# Editing a nanobody against a CAP domain protein

The target is a CAP domain-containing protein from Spirochaetia.

Target sequence: MRRFLLLLLLISLGCQSAEPREKKVTVNPDATPHPSDSNVPQTPVQPQVADQTIRLNAQEAKFVELVNAYRIKVGCPALILDPTLEKLARNHSRDMATRDFFSHTNPDGQSPFDRMRAAGIRYSHAAENIAHGQRTAQEVLQSWLNSAGHKKNIENCKLRYHGIGFYDVTNHWTHVFATFR

Starting nanobody, numbered sequentially: QVQLVESGGGSVQAGGSLRLSCAASGQTRRVLVMGWFRQAPGKEREGVAALNWILGSTYYADSVKGRFTVSLDNAKNTVYLQMNSLKPEDTALYYCAASEKWINRILNPKLYDYWGQGTQVTVSA

In silico complex, binder last:
């Protein structure tokens, strides 16, 4: 059920060997429900404190505004920022930059879903979009909406919560989605 | 598929006004941009005015700025082109176009996926 699609803005010093790169993973809404069966006793009920402050940088804040304008236009509820998903998104963007990889799966073999479970998230639906090279929220949203697979994640009305991570040193983006159980 | 139907064309004297309508039907929720284009006989199709639904922004060719206004009625899935202070050089076949893609060069007709049949605007001196 995982699909990987590569999108990369061409960032070059006059030699472009890189193609656009973006990748997505999605849980098909009509597929078998994603098992939350981590057999590890999870503490699934510790809600994040509602008053925990999420501090977005300017591009992350603009992205939240724009992506929710799109969601409302297509008839989906606005996505709700979650502090844990935000941290996961930012950490993955930084990890891709610092360990020099571009993938949903990190060098430790963890998928986005593994990272969510390790953070204590139990979900019924989850997805991730990544990108590299786009300098602004408008550019990255444009790229994802111009890609059928990434657009499908953004249009999935069953996804309710999100986090957005922009590592502005290298222009790495991670957008994670979940619906909690 | 998206279907586009233009209306409101006609003949008018210079200085007059017309309002064009473009009704969109079908799978319209995913349309991100809509625009008005025109083609005079023997000329290439050119962008007139367009809008981006996510940014809420409107764009105009220099030749029509201040005279034409593009607007959107979300409830009716209809885009309008209000044309004021019309000039004989505005005479053309006017097309509505739409795309499910986010377009940066929004007045470039080659970037649009869906087209209406066109409506004639004739401005006499």
């Amino acid at each position: 059920m995982r699909r990987f699609l590569l999108l990369l803005l061409l960032i070059s010093l006059g030699c472009q060997s890189a193609e656009p790169r973006e990748k997505k993973v999605t849980v098909n809404p009509d597929a078998t429900p994603h098992p939350s069966d981590s057999n590890v006793p999870q503490t699934p009920v510790q809600p994040q404190v509602a008053d925990q402050t999420i501090r977005l940088n300017a591009q992350e804040a603009k992205f939240v505004e724009l992506v929710n304008a799109y969601r409302i236009k297509v008839g989906c509820p606005a996505l709700i920022l979650d502090p844990t998903l935000e941290k996961l998104a930012r950490n993955h963007s930084r990890d891709m930059a610092t360990r020099d990889f571009f993938s949903h799966t990190n060098p430790d073999g963890q998928s986005p879903f593994d990272r969510m479970r390790a953070a204590g998230i139990r979900y019924s639906h989850a997805a991730e979009n990544i990108a590299h090279g786009q300098r602004t929220a408008q550019e990255v949203l444009q790229s994802w909406l111009n890609s059928a697979g990434h657009k499908k994640n953004i249009e999935n009305c069953k996804l309710r919560y999100h986090g957005i991570g922009f590592y502005d040193v290298t222009n790495h983006w991670t957008h994670v989605f979940a619906t909690f159980r | 598929q998206v279907q586009l139907v233009e209306s409101g064309g006609g003949s008018v004297q210079a200085g007059g006004s017309l309002r064009l309508s473009c009704a969109a039907s079908g799978q319209t929720r995913r349309v991100l941009v809509m625009g008005w284009f025109r083609q005079a006989p023997g000329k290439e199709r050119e962008g007139v005015a367009a809008l981006n639904w996510i940014l809420g922004s409107t764009y105009y060719a220099d030749s029509v700025k201040g005279r034409f206004t593009v607007s959107l009625d979300n409830a009716k899935n209809t885009v309008y082109l209000q044309m004021n202070s019309l000039k004989p050089e505005d005479t053309a076949l006017y097309y509505c176009a739409a795309s499910e893609k986010w377009i940066n060069r929004i007045l470039n007709p080659k970037l649009y996926d869906y087209w209406g049949q066109g409506t004639q605007v004739t401005v006499s001196a």

All structures and changes in binding here are predicted, not measured.

## CDR1 and the neighbouring loops

Were the binder to take on R29→Y, R30→G and E100→Q, the predicted result would be a large loss of binding. In the starting design, R29 rests on the target's V74 and hydrogen-bonds to K73 through its backbone. R30 forms a salt bridge with the target's E155, while E100 grazes K151. Glycine cannot keep that bridge, but this candidate has no reliable pose to show which edit matters.

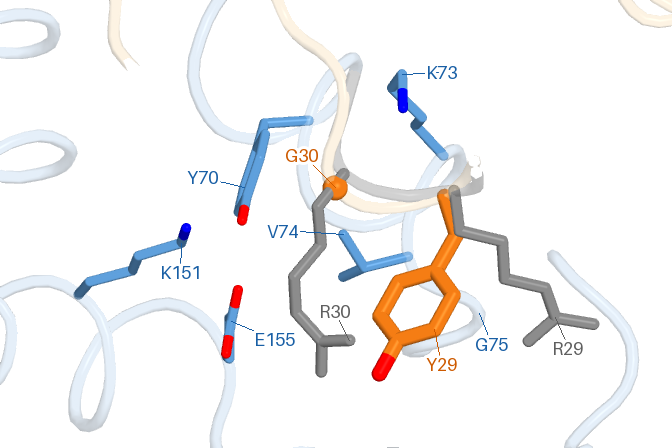
R29→Y and R30→G near the target's K73, V74 and E155, with old side chains gray, new ones orange and target residues blue. Only one of the repeated predictions is pictured each time, with dashes for its possible hydrogen bonds; the text goes by what most predictions agree on, which may be fewer bonds.

The candidate carrying V31→I, I54→P and E100→F is predicted to have far lower affinity. V31 makes a backbone hydrogen bond to the target's K73, and I54 in CDR2 lies against its A69 and Y70. Proline could distort that loop, though the edits cannot be separated and their placement is uncertain.

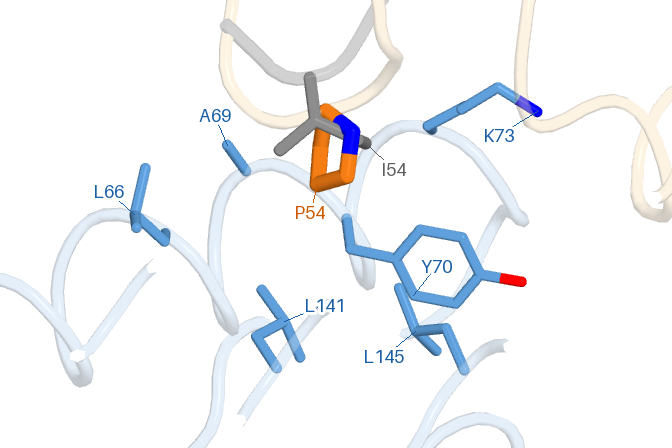
I54→P near the target's L66, A69 and Y70.

Against this target, R29→H, L32→F and W102→Y make for a much worse binder in the model. L32 touches the target's Y70 and L145. W102, in CDR3, spans its Q138, L141, Q142 and L145, with backbone hydrogen bonds to Q142 and N146. Reshaping both side chains may spoil the fit around L145, and no dependable pose emerges.

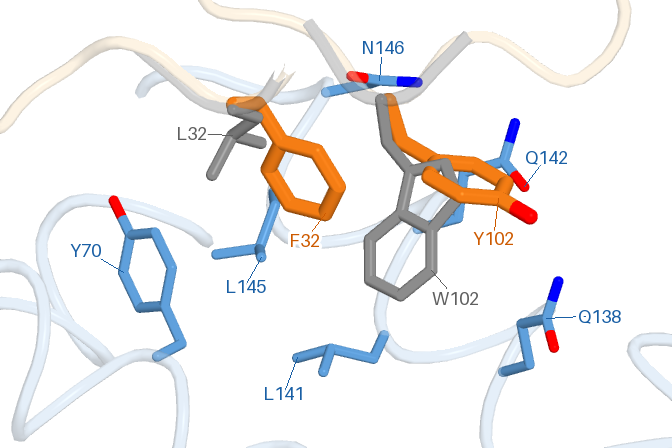
W102→Y and L32→F, laid onto the earlier pose, near the target's Y70, Q142 and L145.

## CDR2 and its surroundings

With L55→P alone, the binder's predicted hold loosens. Leucine sits against the target's Q138, whereas the proline candidate cannot be placed with confidence. Proline's shorter reach and constrained backbone could both contribute.

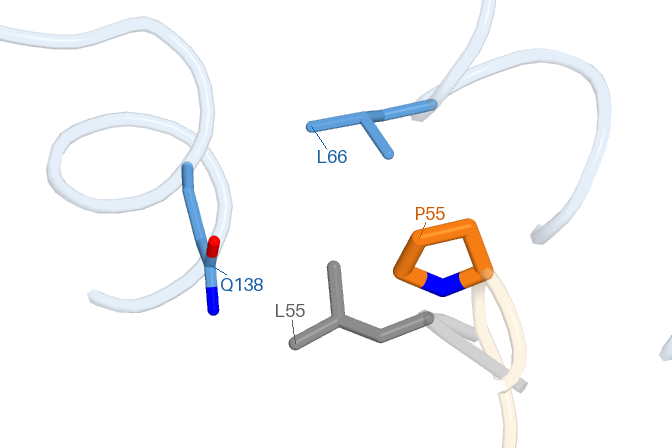
L55→P near the target's L66 and Q138.

The L55→F candidate shows poorer predicted binding, also without a trustworthy pose. Phenylalanine is hydrophobic like leucine but broader and more rigid, which suggests that shape matters beside the target's Q138.

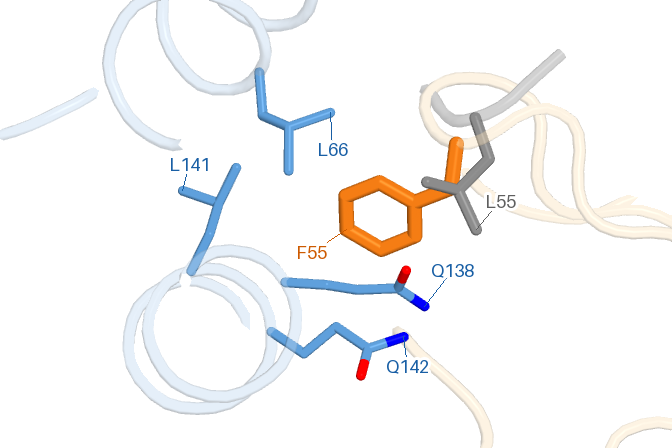
L55→F near the target's L66, Q138 and Q142.

Modelled with the target, the candidate with R29→S, L32→Y and W53→L appears far weaker. The original residues touch the target's V74, Y70 and L145, and K73, respectively. Shrinking two side chains while enlarging another may upset this patch, but the position of the new complex is unresolved.

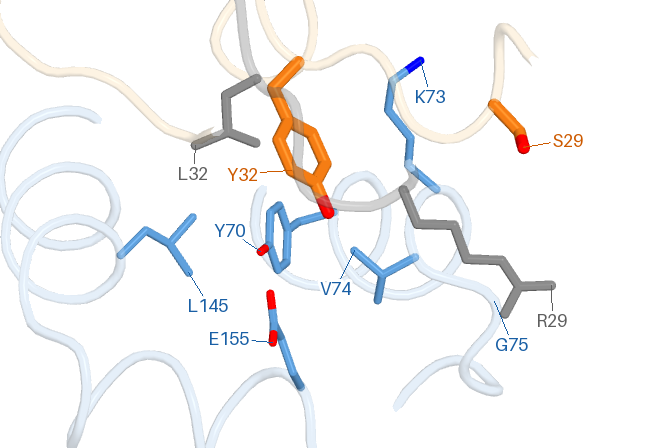
L32→Y and R29→S near the target's Y70, K73 and V74.

Were the binder to adopt I54→S and L55→I, predicted binding would fall sharply. Small, polar serine offers little to cover the target's A69 and Y70, and isoleucine branches closer to the backbone than the leucine facing Q138. Either could explain the lack of a convincing pose.

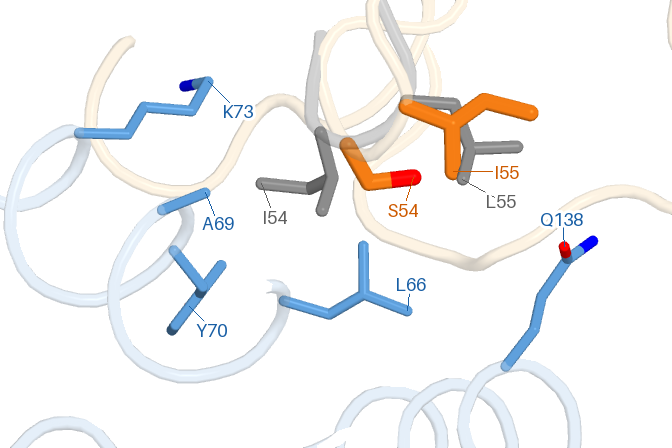
I54→S and L55→I, laid onto the earlier pose, near the target's A69, Y70 and Q138.

The pair G56→R in CDR2 and S99→D in CDR3 is predicted to enhance affinity, and this candidate becomes the current lead. Neither position touches the target steadily, before or after. Elsewhere, the binder's I54 trades the target's A69 for L66, and its R30 comes near the like-charged K151. The edits may act through loop shape, but the contacts do not explain the gain.

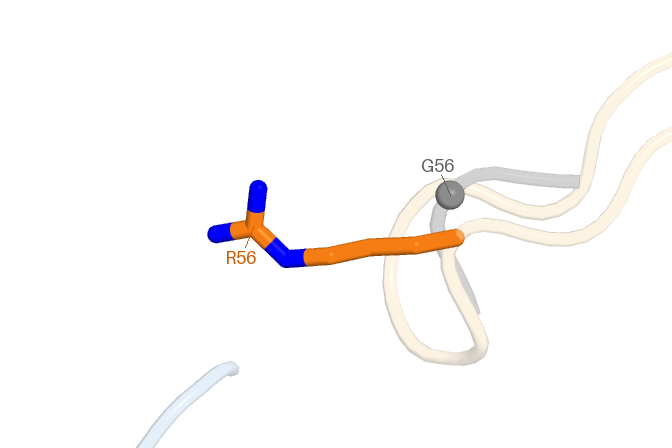
G56→R, with no target residue close enough to draw.

Against the target, L55→R makes for a much worse predicted binder. In the current lead, L55 touches the target's L66 as well as Q138. A long, charged side chain probably suits that partly hydrophobic spot poorly, and the model finds no reliable arrangement for it.

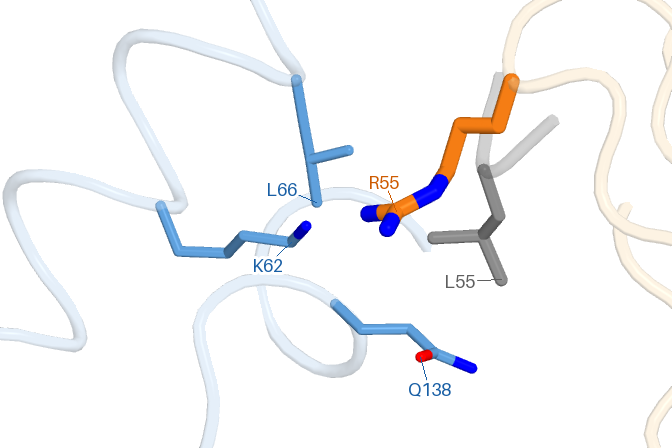
L55→R, laid onto the earlier pose, near the target's K62, L66 and Q138.

## Charged positions and CDR3

With R30→I, the modelled hold loosens. Arginine sits near the target's positive K151 but forms a salt bridge with E155, while isoleucine makes no lasting contact. The binder's L32 picks up the target's K73, yet in this lead the bridge seems to be worth more.

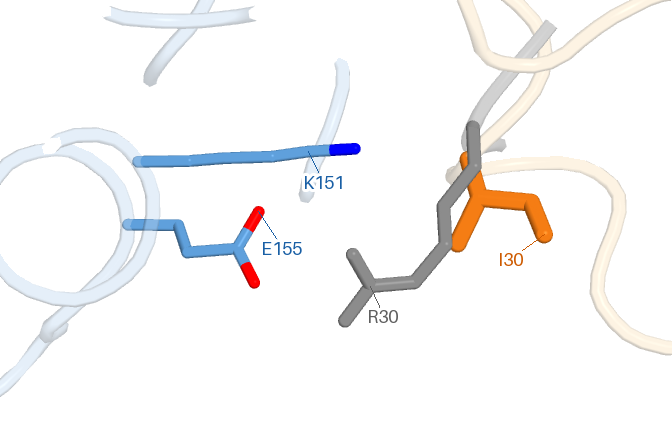
R30→I near the target's K151 and E155.

The W102→N candidate shows far poorer predicted binding and no settled pose. Tryptophan covers the target's Q138, L141, Q142 and L145, and its backbone bonds to N146. Asparagine can form hydrogen bonds but probably cannot replace that broad, largely nonpolar surface.

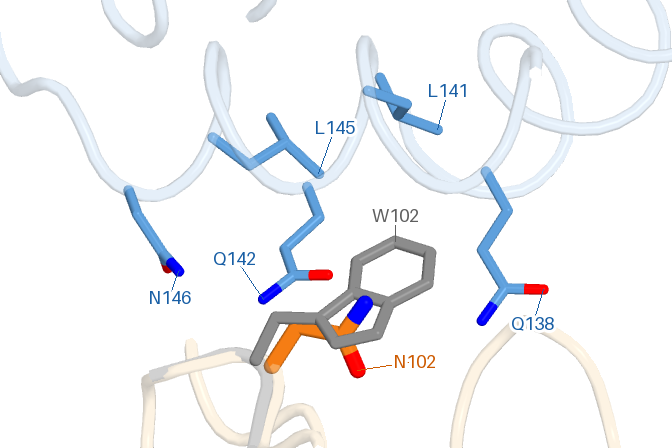
W102→N, laid onto the earlier pose, near the target's L141, Q142 and L145.

In the modelled complex, R105→D appears to give a stronger binder, and it is carried forward. Neither side chain contacts the target steadily. The binder's I54 regains the target's A69, and its R30 no longer sits close to K151. Less positive charge may help beside a site bearing lysines, though no direct contact shows this.

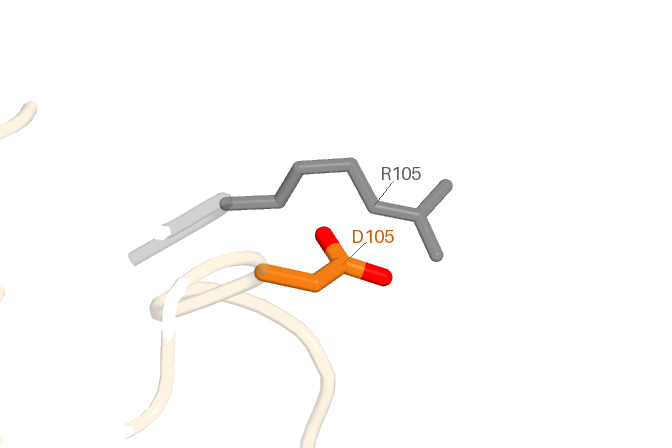
R105→D, with no target residue near enough to show.

Were the binder to take on W102→L, the result would be a large predicted loss. Leucine keeps hydrophobic character beside the target's L141 and L145, yet yields no credible pose. Together with the asparagine result, this suggests that the size and flat shape of tryptophan matter.

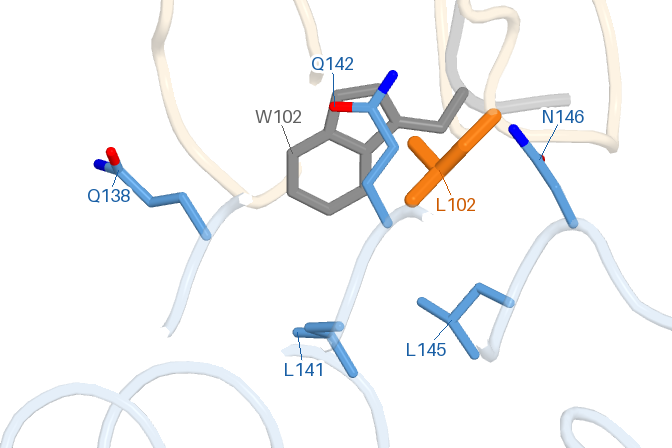
W102→L near the target's L141, Q142 and L145.

## Around the target's Y70 and K73

The combination of R30→S, L32→I and E100→L is computed to enhance affinity and becomes the current lead. By now R30 only brushes the target's V74 and E155, so there is probably little salt bridge to lose; serine lightly touches K73 instead. I32 keeps the target's Y70 and adds K73, while L100 gives up glutamate's faint contact with K151.

The pose also shifts. The binder's I54 gains the target's K73, L55 trades L66 for Q142, and W102 trades Q138 for Y70, while R29 leaves V74. Closer packing around Y70 and K73 may explain the gain, but no single edit can take the credit.

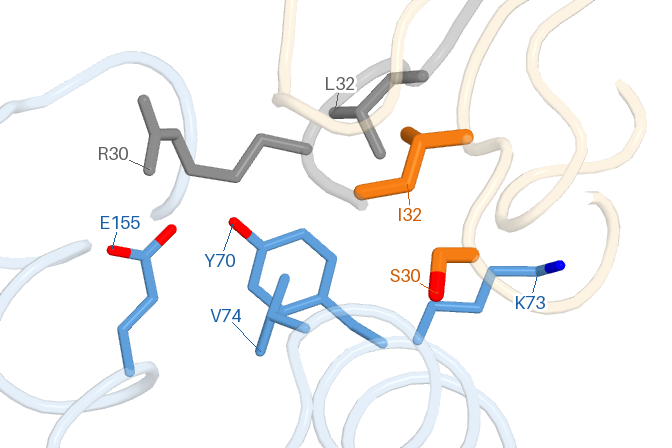
L32→I and R30→S near the target's Y70, K73 and V74.

Against the target, R29→W, S30→Y and N104→S make for a far worse binder in prediction, with no dependable pose. In the lead, R29's backbone bonds to the target's K73, and N104 both touches and hydrogen-bonds to its N146. Large rings could crowd CDR1, and serine may be too short to stand in for asparagine.

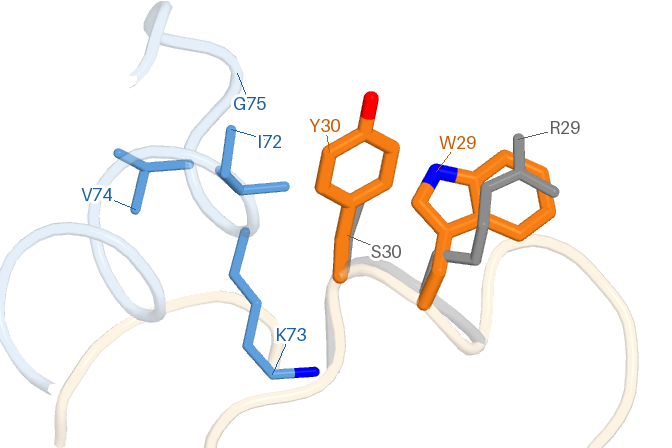
R29→W and S30→Y, laid onto the earlier pose, near the target's K73 and V74.

With S30→E and W102→F, the predicted hold loosens greatly and the pose becomes uncertain. S30 only skims the target's K73, whereas W102 lies against Y70, Q142 and L145 and hydrogen-bonds to N146. Phenylalanine's smaller ring is a plausible cause, although the glutamate may contribute.

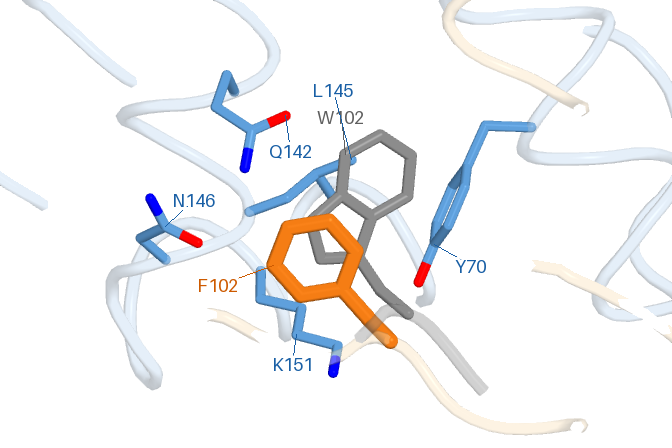
W102→F near the target's Y70, Q142, L145 and N146.

The W53→L candidate shows better predicted binding and becomes the current lead. Tryptophan leans on the target's K73, while leucine makes no steady contact, so the contacts do not account for the gain. The earlier loss with W53→L may therefore have come from its companion edits, or from the different starting sequence.

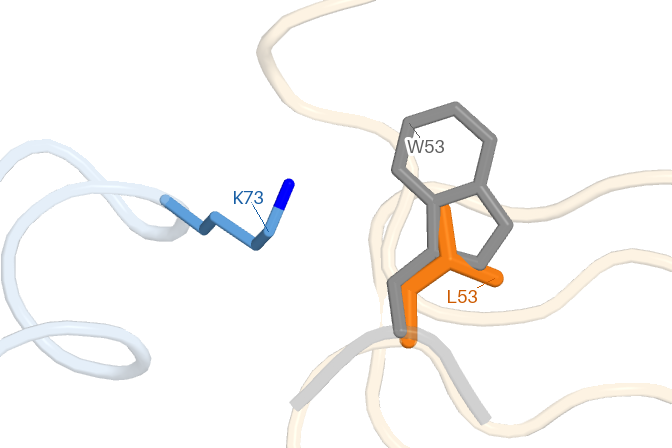
W53→L near the target's K73.

## The whole interface

The best design carries R30→S, L32→I, W53→L, G56→R, S99→D, E100→L and R105→D. It is predicted to bind far better than the start, and its interface is modelled with confidence.

Final sequence: QVQLVESGGGSVQAGGSLRLSCAASGQTRSVIVMGWFRQAPGKEREGVAALNLILRSTYYADSVKGRFTVSLDNAKNTVYLQMNSLKPEDTALYYCAADLKWINDILNPKLYDYWGQGTQVTVSA

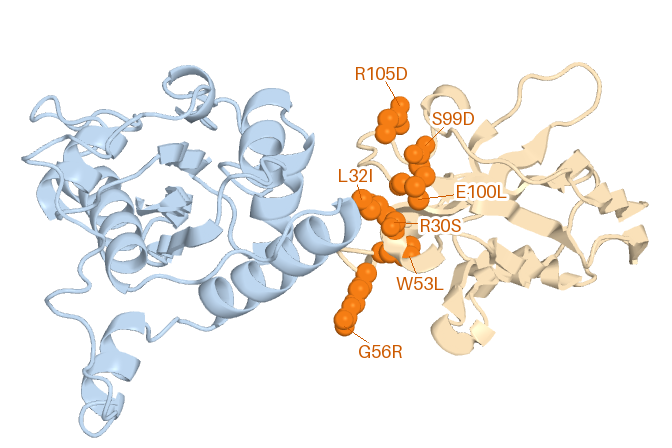
The final complex, with the target pale blue, the binder pale orange and the changed side chains as orange spheres.

The predictions favor a binder that covers the target's helical surface with well-fitted hydrophobic side chains. The binder's I32 and I54 meet the target's Y70 and K73, with I54 also reaching A69, and L55 meets Q138 and Q142. W102 spans the target's Y70, Q142 and L145. Hydrogen bonds complete the interface, from the backbones of the binder's R29 and V31 to K73, and from W102 and N104 to N146.

They favor keeping tryptophan at binder position 102 and leucine at 55, where every single edit tried lowers predicted binding. Isoleucine at 32 and 54, arginine at 29 and asparagine at 104 are also worth keeping, though that evidence comes from combined edits. Leucine suffices at 53, aspartate is preferred to arginine at 105, and serine can serve at 30 once the salt bridge has faded. The main things to avoid are a smaller side chain at 102, proline, phenylalanine or arginine at 55 and, more tentatively, aromatic rings at 29, 30 and 32.